The target is a phage repressor protein.

Target sequence: MRNYKLEKLQNGEIFVTSEKGNSMTPLIKSGQKHKLAPVKWEYCNKKDIVYCKVKGNFYTHLVKAKNDDKGLLIGNNKGGTNGWTKQVYGRVIEVL

Starting nanobody, numbered sequentially along the chain rather than by an antibody scheme: EVQLVESGGGLVQAGGSLRLSCVASGIGANLDWMAWYRQPPGNERDWVATIKGDKITYADSVKGRFTVSRDNAKNTLYLQMNSLEPEDTATYYCWDIDRMIWGQGTLVTVSS

Co-folded model of the target and the binder:
Amino acid sequence: MRNYKLEKLQNGEIFVTSEKGNSMTPLIKSGQKHKLAPVKWEYCNKKDIVYCKVKGNFYTHLVKAKNDDKGLLIGNNKGGTNGWTKQVYGRVIEVL
Amino acid sequence: EVQLVESGGGLVQAGGSLRLSCVASGIGANLDWMAWYRQPPGNERDWVATIKGDKITYADSVKGRFTVSRDNAKNTLYLQMNSLEPEDTATYYCWDIDRMIWGQGTLVTVSS
Repeated sequence: MRNYKLEKLQNGEIFVTSEKGNSMTPLIKSGQKHKLAPVKWEYCNKKDIVYCKVKGNFYTHLVKAKNDDKGLLIGNNKGGTNGWTKQVYGRVIEVL
Repeated sequence: EVQLVESGGGLVQAGGSLRLSCVASGIGANLDWMAWYRQPPGNERDWVATIKGDKITYADSVKGRFTVSRDNAKNTLYLQMNSLEPEDTATYYCWDIDRMIWGQGTLVTVSS
């Protein structure tokens, strides 16, 4: 299956998308439209919501911490942590 | 700080051509990952084309009519627009994706 979000972000596109799931409520509700823009991990800060890959899985989750050697610590809005990554592709710039 | 300045917009008749320029300036300026966007009146910004390194990709609506080029010596990104249609009327922006910086825009009006 093609990863349309990754393709669009790598093409430099800003676009509206949605996801199912409650791991980011109330910041993003299941099915809620949100706008992603391309970003490099170096430009991200704590509390940003990013589209990223951690240990082989894709997430739209929170930046919990930032470290120059490890990248960004990614986690959901329910206390869960996915891990550190530099594979950050997009940032949520608007929740619709 | 990097700054982007677009120019070359104006009024043109349908079927005509325009060449837009985007000049990048400031410390650290380069054109490695850049895009053209356009914002039609009353609408959101739409993606037009992206250059990343040597690879250029186009939106379907402009493919074959628009051409992106880059002159690194002049720190300038170009958009050659041919066979213009009234639907191409918009403010055109260049975007430095690496640095998340937009230009001020240049208005293109295509009259029927």

All structures and changes in binding described here come from computation, and none has been measured.

The first round changes the binder's Ile97 to Ala, which is computed to be unfavorable. Ile97 lies in CDR3, the third of the nanobody's recognition loops, and only grazes the target's Gly12 and Pro38. With alanine there, the complex can no longer be modelled with confidence. So light a contact hardly explains the loss, and the isoleucine may also help CDR3 hold its shape. The starting design remains the incumbent, the best so far and the one on which the next change is made.

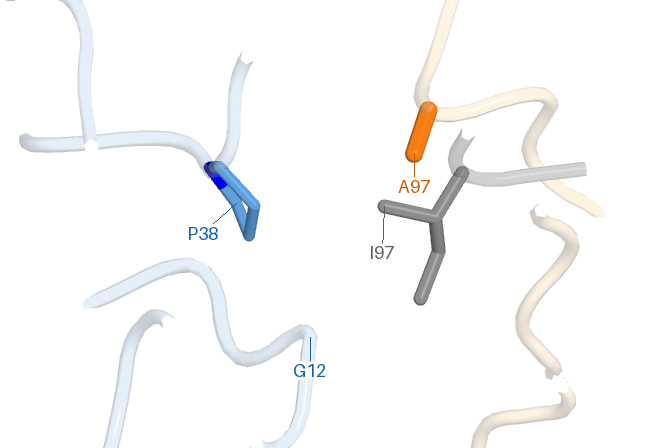
Ile97 to Ala beside the target's Gly12 and Pro38, with the old side chain in gray, the new one in orange and target residues in blue. Dashes in these pictures mark polar contacts in a single prediction; some don't hold up in repeat predictions, and the text doesn't count them.

The next round tries Ile97 to Tyr, and the variant is predicted to bind worse. A large, flat ring could in principle turn the glancing contact with the target's Pro38 into a broad one, since aromatic rings often stack against proline. No reliable arrangement of the two proteins emerges, however, and the isoleucine stays.

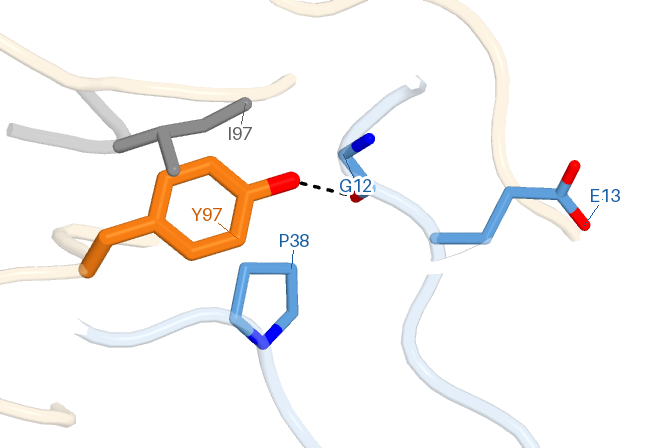
Ile97 to Tyr, with the target's Gly12, Glu13 and Pro38.

Ile97 to Val is also computed to be unfavorable. Valine keeps the hydrophobic character and the branch next to the backbone, and is shorter by just one carbon. Even so, the binder's placement near the target's Gly12 and Pro38 becomes uncertain. The position seems sensitive to exact shape, and the incumbent stands.

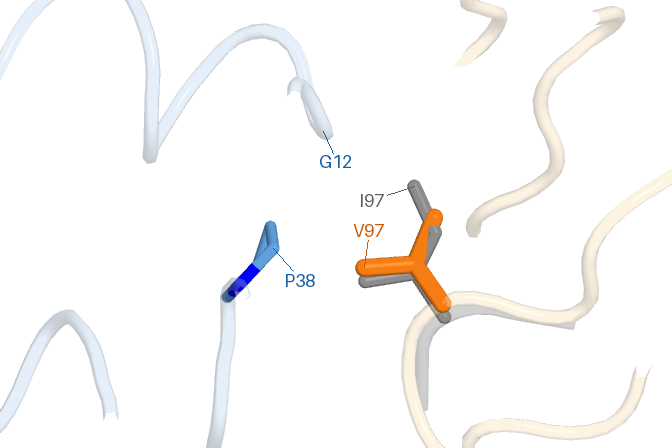
Ile97 to Val, with the target's Gly12 and Pro38.

In CDR1, the binder's Ala29 is changed to Ile, and this design is predicted to bind better. Neither residue makes a lasting contact with the target, so the differences appear elsewhere. The binder's Asp32 gains a salt bridge to the target's Lys40, and its Trp33 leaves Gln10 to rest against Pro38 and Val39. A salt bridge between the binder's Glu44 and the target's Lys35 is lost. One plausible reading is that the bulkier side chain reshapes CDR1 and so alters how its neighbors are presented. The design with Ile29 becomes the incumbent.

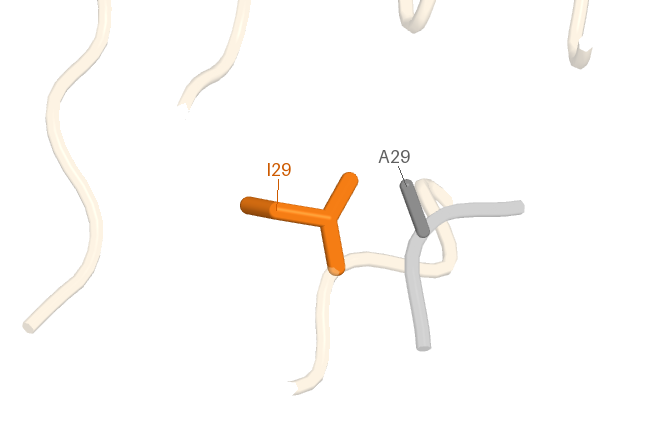
Ala29 to Ile, with no target residue near enough to be drawn.

Asp98 to Trp, back in the binder's CDR3, is computed to be strongly unfavorable. The aspartate lies against the target's Lys40 and Tyr43 and forms a salt bridge with the lysine. Tryptophan gives up the charge and asks for much more room, and the prediction no longer settles on a dependable complex. The site probably suits a compact polar group better than a large ring system. The change is discarded.

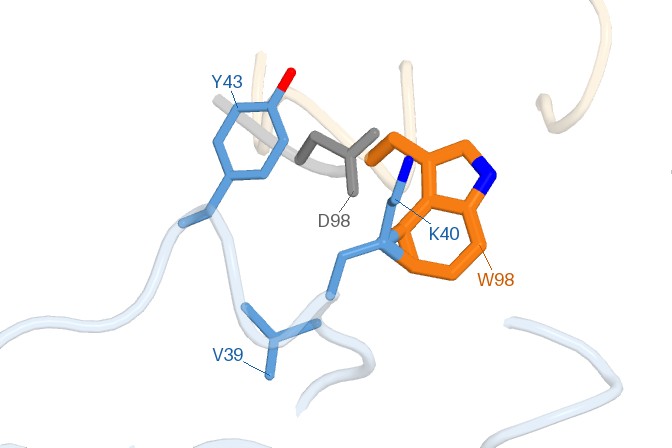
Asp98 to Trp, with the target's Val39, Lys40 and Tyr43.

With Asp98 to Asn, the binder is predicted to bind better. Asparagine is nearly the same shape as aspartate and stays against the target's Lys40 and Tyr43, but its neutral amide can donate hydrogen bonds as well as accept them. The salt bridge gives way to a hydrogen bond with the backbone of Lys40, while the residue's own backbone bonds to the target's Arg91. In CDR2, the binder's Lys52 also gains a hydrogen bond to the backbone of the target's Gln10. A salt bridge to a flexible surface lysine is often worth little because water competes for both charges, and a bond to the main chain may fix the loop more precisely. Asn98 is carried forward alongside Ile29.

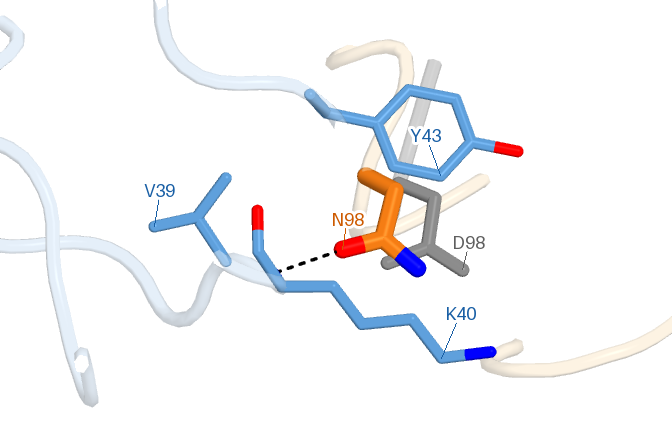
Asp98 to Asn, with the target's Val39, Lys40 and Tyr43.

The following round changes Ile97 to Phe, and the result is computed to be strongly unfavorable. In the incumbent, this binder residue now sits squarely against the target's Pro38. Phenylalanine is just as nonpolar but wider and more rigid, and it leaves the binder without a well-defined position. Because it lacks tyrosine's hydroxyl, the earlier result is unlikely to be due to that polar group alone. Ile97 is retained.

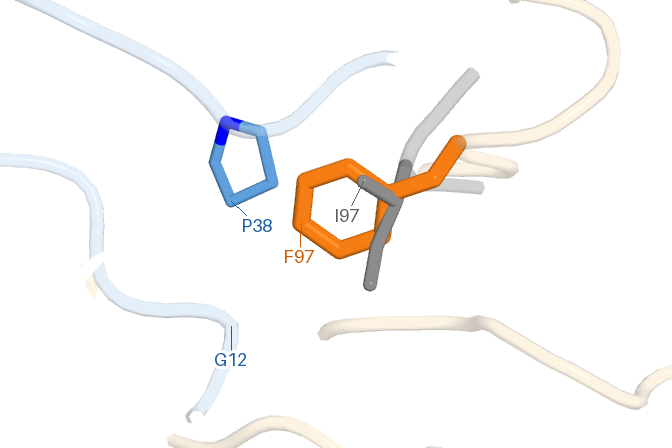
Ile97 to Phe, with the target's Gly12 and Pro38.

When the binder's Asn98 is changed to Pro, the design is predicted to bind much worse. The asparagine uses its side chain to bond to the backbone of the target's Lys40 and its main chain to bond to Arg91. Proline has neither a polar side chain nor a backbone NH, and its ring restricts how the loop can bend. Any of these could account for the absence of a trustworthy model, and the incumbent is unchanged.

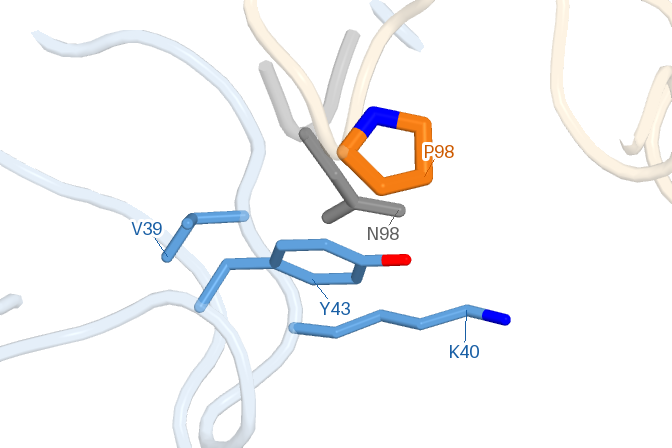
Asn98 to Pro, with the target's Val39, Lys40 and Tyr43.

Asp32 to Ala, in the binder's CDR1, is computed to be favorable. The change removes the salt bridge to the target's Lys40, and the alanine has no persistent contact of its own. The gains are in CDR3, where the backbone of Ile97 forms a hydrogen bond to the target's Arg91 and Arg99 forms one to the target's Tyr43. Releasing Lys40 may let CDR3 settle more closely on this surface. Once again, giving up an acid paired with that lysine improves the prediction, and Ala32 joins the incumbent.

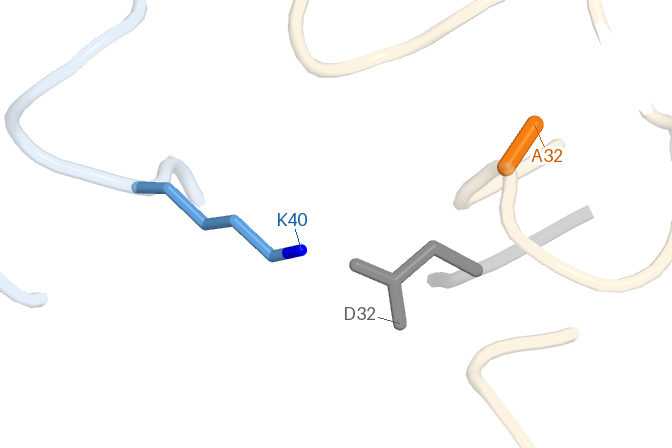
Asp32 to Ala, with the target's Lys40.

Ile97 to Tyr returns on this newer background and is predicted to bind much worse. The isoleucine now combines its contact with the target's Pro38 with a main-chain hydrogen bond to Arg91. Tyrosine has the same backbone atoms, but a ring that fits poorly could push them out of place. As before, no convincing complex is found, so the intervening changes have not made this substitution tolerable and it is dropped.

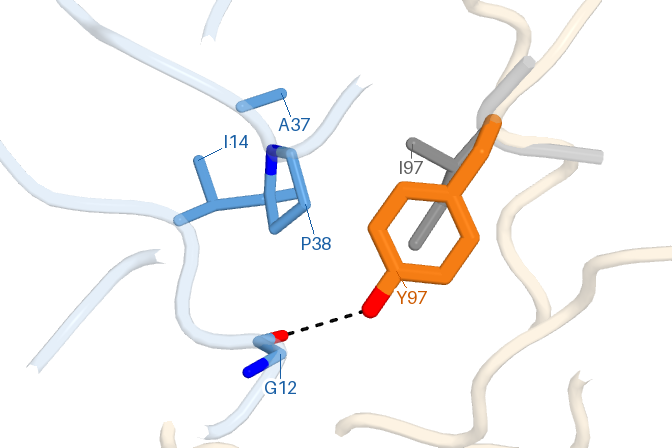
Ile97 to Tyr, with the target's Gly12, Ile14, Ala37 and Pro38.

A round in CDR2 changes the binder's Thr50 to Val, which is computed to be strongly unfavorable. In the incumbent, the threonine lies against the target's Gly12 and hydrogen-bonds to its backbone. Valine has almost the same outline, with a methyl in place of the hydroxyl, so it touches Gly12 and Ile14 but cannot make that bond. The binder's Trp47 gains a hydrogen bond to the backbone of the target's Ile14, and its Lys52 meets Gly12. Meanwhile Trp47 loses contact with the target's Glu13, and the binder's Trp95 parts from Ala37. The hydroxyl appears to matter more than the added nonpolar contact, and threonine stays.

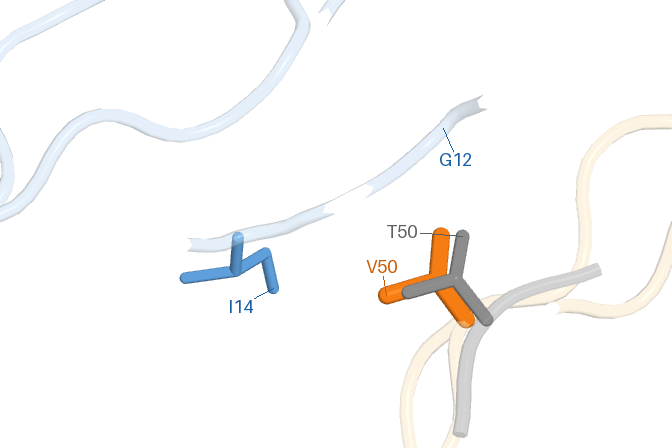
Thr50 to Val, with the target's Gly12 and Ile14.

The binder carrying Asn98 to Val is predicted to bind much worse. Valine is compact, but it cannot reproduce the amide's hydrogen bond to the backbone of the target's Lys40, and its branching favors different backbone angles. The docking of the binder becomes unreliable. Modest size is evidently not enough beside Lys40 and Tyr43, and the incumbent keeps its asparagine.

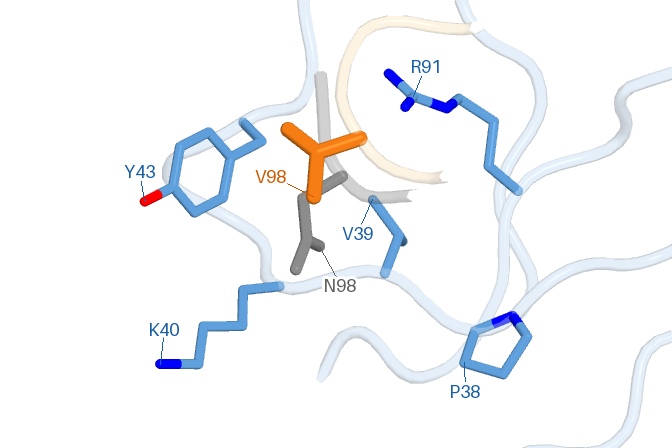
Asn98 to Val, with the target's Pro38, Val39, Lys40, Tyr43 and Arg91.

Arg99 to Lys, one residue further along the binder's CDR3, is computed to be strongly unfavorable. The arginine rests against the target's Tyr43 and hydrogen-bonds to it. Lysine preserves the positive charge but replaces the broad, flat guanidinium group with a small amine, and the complex cannot be placed with any assurance. This suggests that the shape and bonding geometry of arginine count for more than charge alone. Arg99 remains.

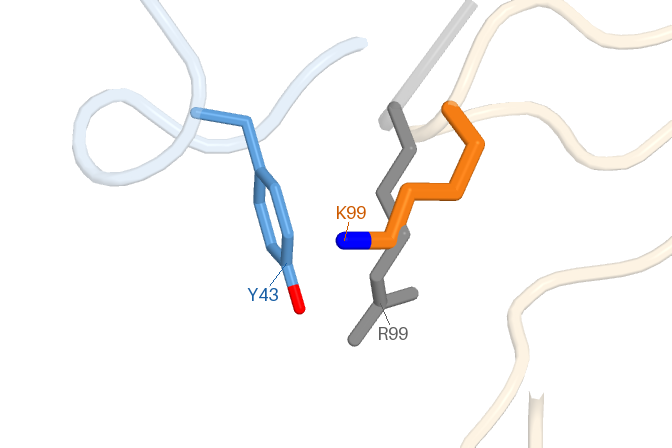
Arg99 to Lys, with the target's Tyr43.

For Ile97 to Arg, binding is predicted to be much worse. The binder exchanges a hydrophobic side chain resting on the target's Pro38 for a long, positively charged one near the target's Lys40 and Arg91. No credible bound structure results. Repulsion may contribute, but neutral replacements both smaller and larger also fare badly, so the simpler inference is that isoleucine's particular shape is needed. The change is set aside.

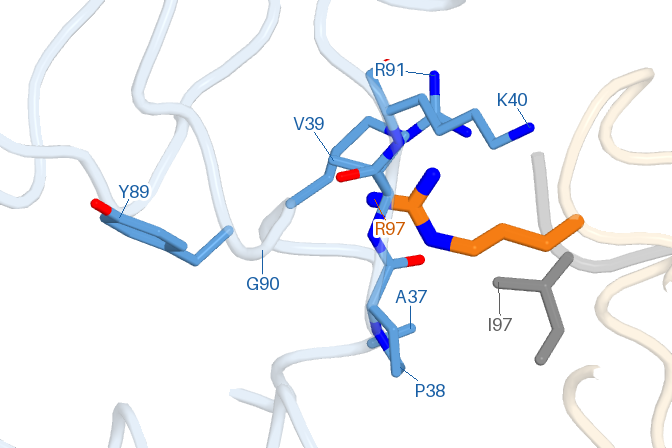
Ile97 to Arg, with the variant laid onto the earlier design's pose and the target's Ala37, Pro38, Val39, Lys40, Tyr89, Gly90 and Arg91 drawn.

Changing the binder's Asn98 to Asp, its starting identity, is computed to be strongly unfavorable. The salt bridge to the target's Lys40 returns and the residue's backbone bonds to Tyr43, but its hydrogen bonds to the Lys40 backbone and to Arg91 disappear. The whole binder shifts. Its Tyr37 gains hydrogen bonds to the backbone of the target's Gly12 and Ile14, and its Glu44 pairs with Lys35 again. In exchange, the binder's Trp33 leaves Val39, Trp47 leaves Ile14, and Thr50 loses its bond to Gly12. The restored salt bridges do not appear to repay these losses. The amide is now preferred on two different backgrounds, and it is kept.

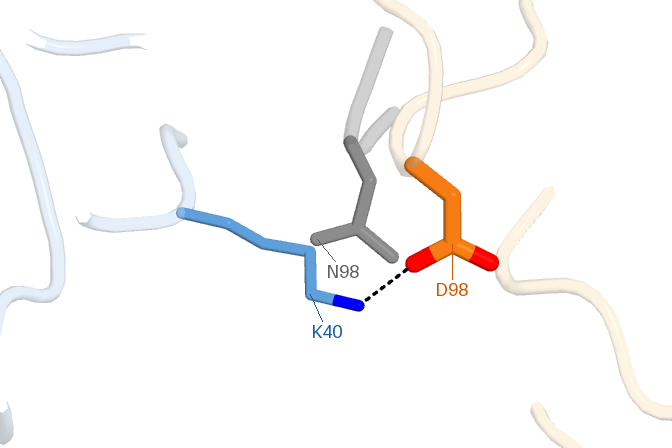
Asn98 to Asp, with the old binder laid onto the new pose and the target's Lys40 drawn.

Ala35 to Ser, at the end of the binder's CDR1, is predicted to bind much worse. The alanine only brushes the target's Ile14, and the serine is similarly marginal against Gly12. These contacts do not explain so large an effect. A hydroxyl may be costly in a sheltered spot where it finds no partner, though that is conjecture. The incumbent retains alanine.

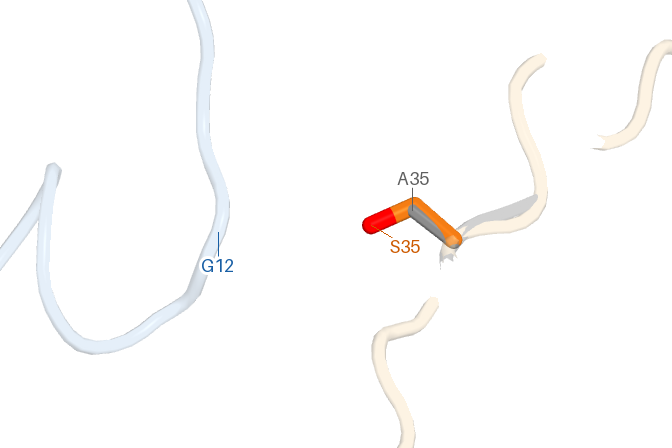
Ala35 to Ser, with the old binder laid onto the new pose and the target's Gly12 drawn.

Thr50 to His is computed to be strongly unfavorable. Histidine can form hydrogen bonds, but its polar atoms sit farther out, on a bulky ring. The binder's threonine lies directly against the target's Gly12, where the lack of a side chain lets a partner come very close to the backbone. A ring probably cannot fit at that distance, and the prediction yields no dependable structure. The incumbent holds.

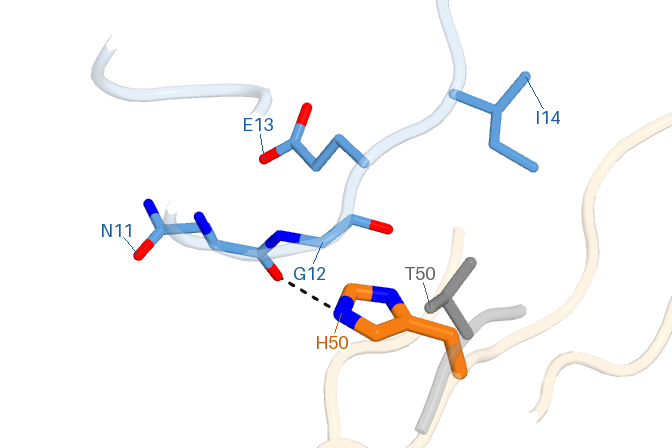
Thr50 to His, with the target's Asn11, Gly12, Glu13 and Ile14.

With Thr50 to Ser, the design is predicted to bind better. Serine keeps the hydroxyl and sheds the methyl, and its hydrogen bond goes to the backbone of the target's Asn11 instead of Gly12. The binder shifts, so that its framework residue Tyr37 bonds to the backbone of Gly12 and Ile14, and its Trp47 moves from Ile14 to Asn11. The binder's Trp33 loses contact with the target's Val39, and its Lys52 loses a hydrogen bond to the backbone of Leu9. Taken with valine and histidine, this suggests that the position wants a hydroxyl with little bulk around it. The Tyr37 bonds are unlikely to be the whole explanation, since they also appear in the unfavorable return to Asp98. Ser50 is adopted.

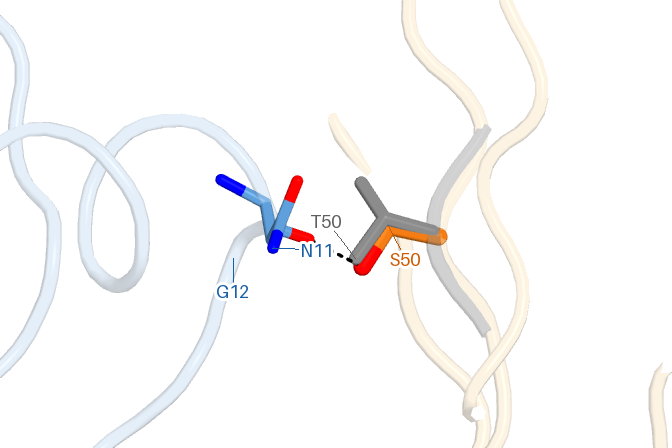
Thr50 to Ser, with the old binder laid onto the new pose and the target's Asn11 and Gly12 drawn.

The best design overall combines Ala29 to Ile, Asp32 to Ala, Thr50 to Ser and Asp98 to Asn. It is predicted to bind much better than the starting nanobody, although confidence in its modelled interface is only moderate.

Final sequence: EVQLVESGGGLVQAGGSLRLSCVASGIGINLAWMAWYRQPPGNERDWVASIKGDKITYADSVKGRFTVSRDNAKNTLYLQMNSLEPEDTATYYCWDINRMIWGQGTLVTVSS

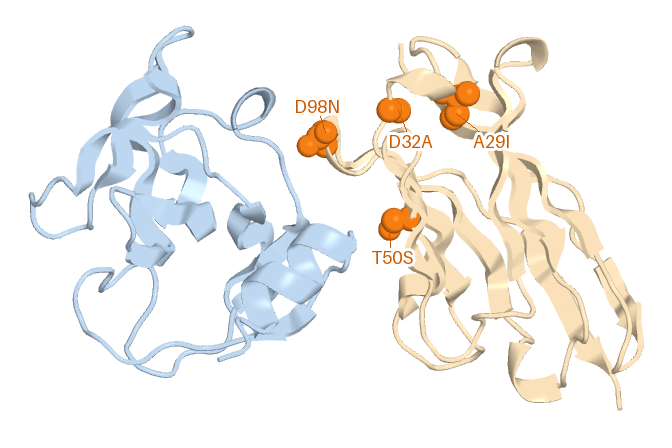
The whole final complex, with the target in pale blue, the binder in pale orange and the side chains that differ from the start as orange spheres.

Against this target, the predictions favor a binder that hydrogen-bonds to exposed backbone and covers the nonpolar side chains nearby. Along the target's Asn11 to Ile14, the binder's Ser50 and Trp47 bond to the backbone of Asn11, and its Tyr37 bonds to that of Gly12 and Ile14. Position 50 does best with a small hydroxyl side chain and poorly with valine or histidine. The target's Ile14 is covered by the binder's Tyr37, Trp95 and Trp102, its Pro38 by Trp33, Trp95 and Ile97, and its Ile93 by Met100. Of these nonpolar contacts, only position 97 is varied, and isoleucine is preferred there over every smaller, aromatic or charged replacement tried.

At the target's Lys40 and Tyr43, the predictions favor a neutral amide at binder position 98 to reach the lysine's backbone, and arginine at 99 to lie against and bond with the tyrosine. They also favor isoleucine at 29 and alanine at 32, both apparently acting indirectly, and alanine over serine at 35. They disfavor acids at 32 and 98 despite the salt bridges these can make with Lys40, as well as tryptophan, proline or valine at 98 and lysine at 99.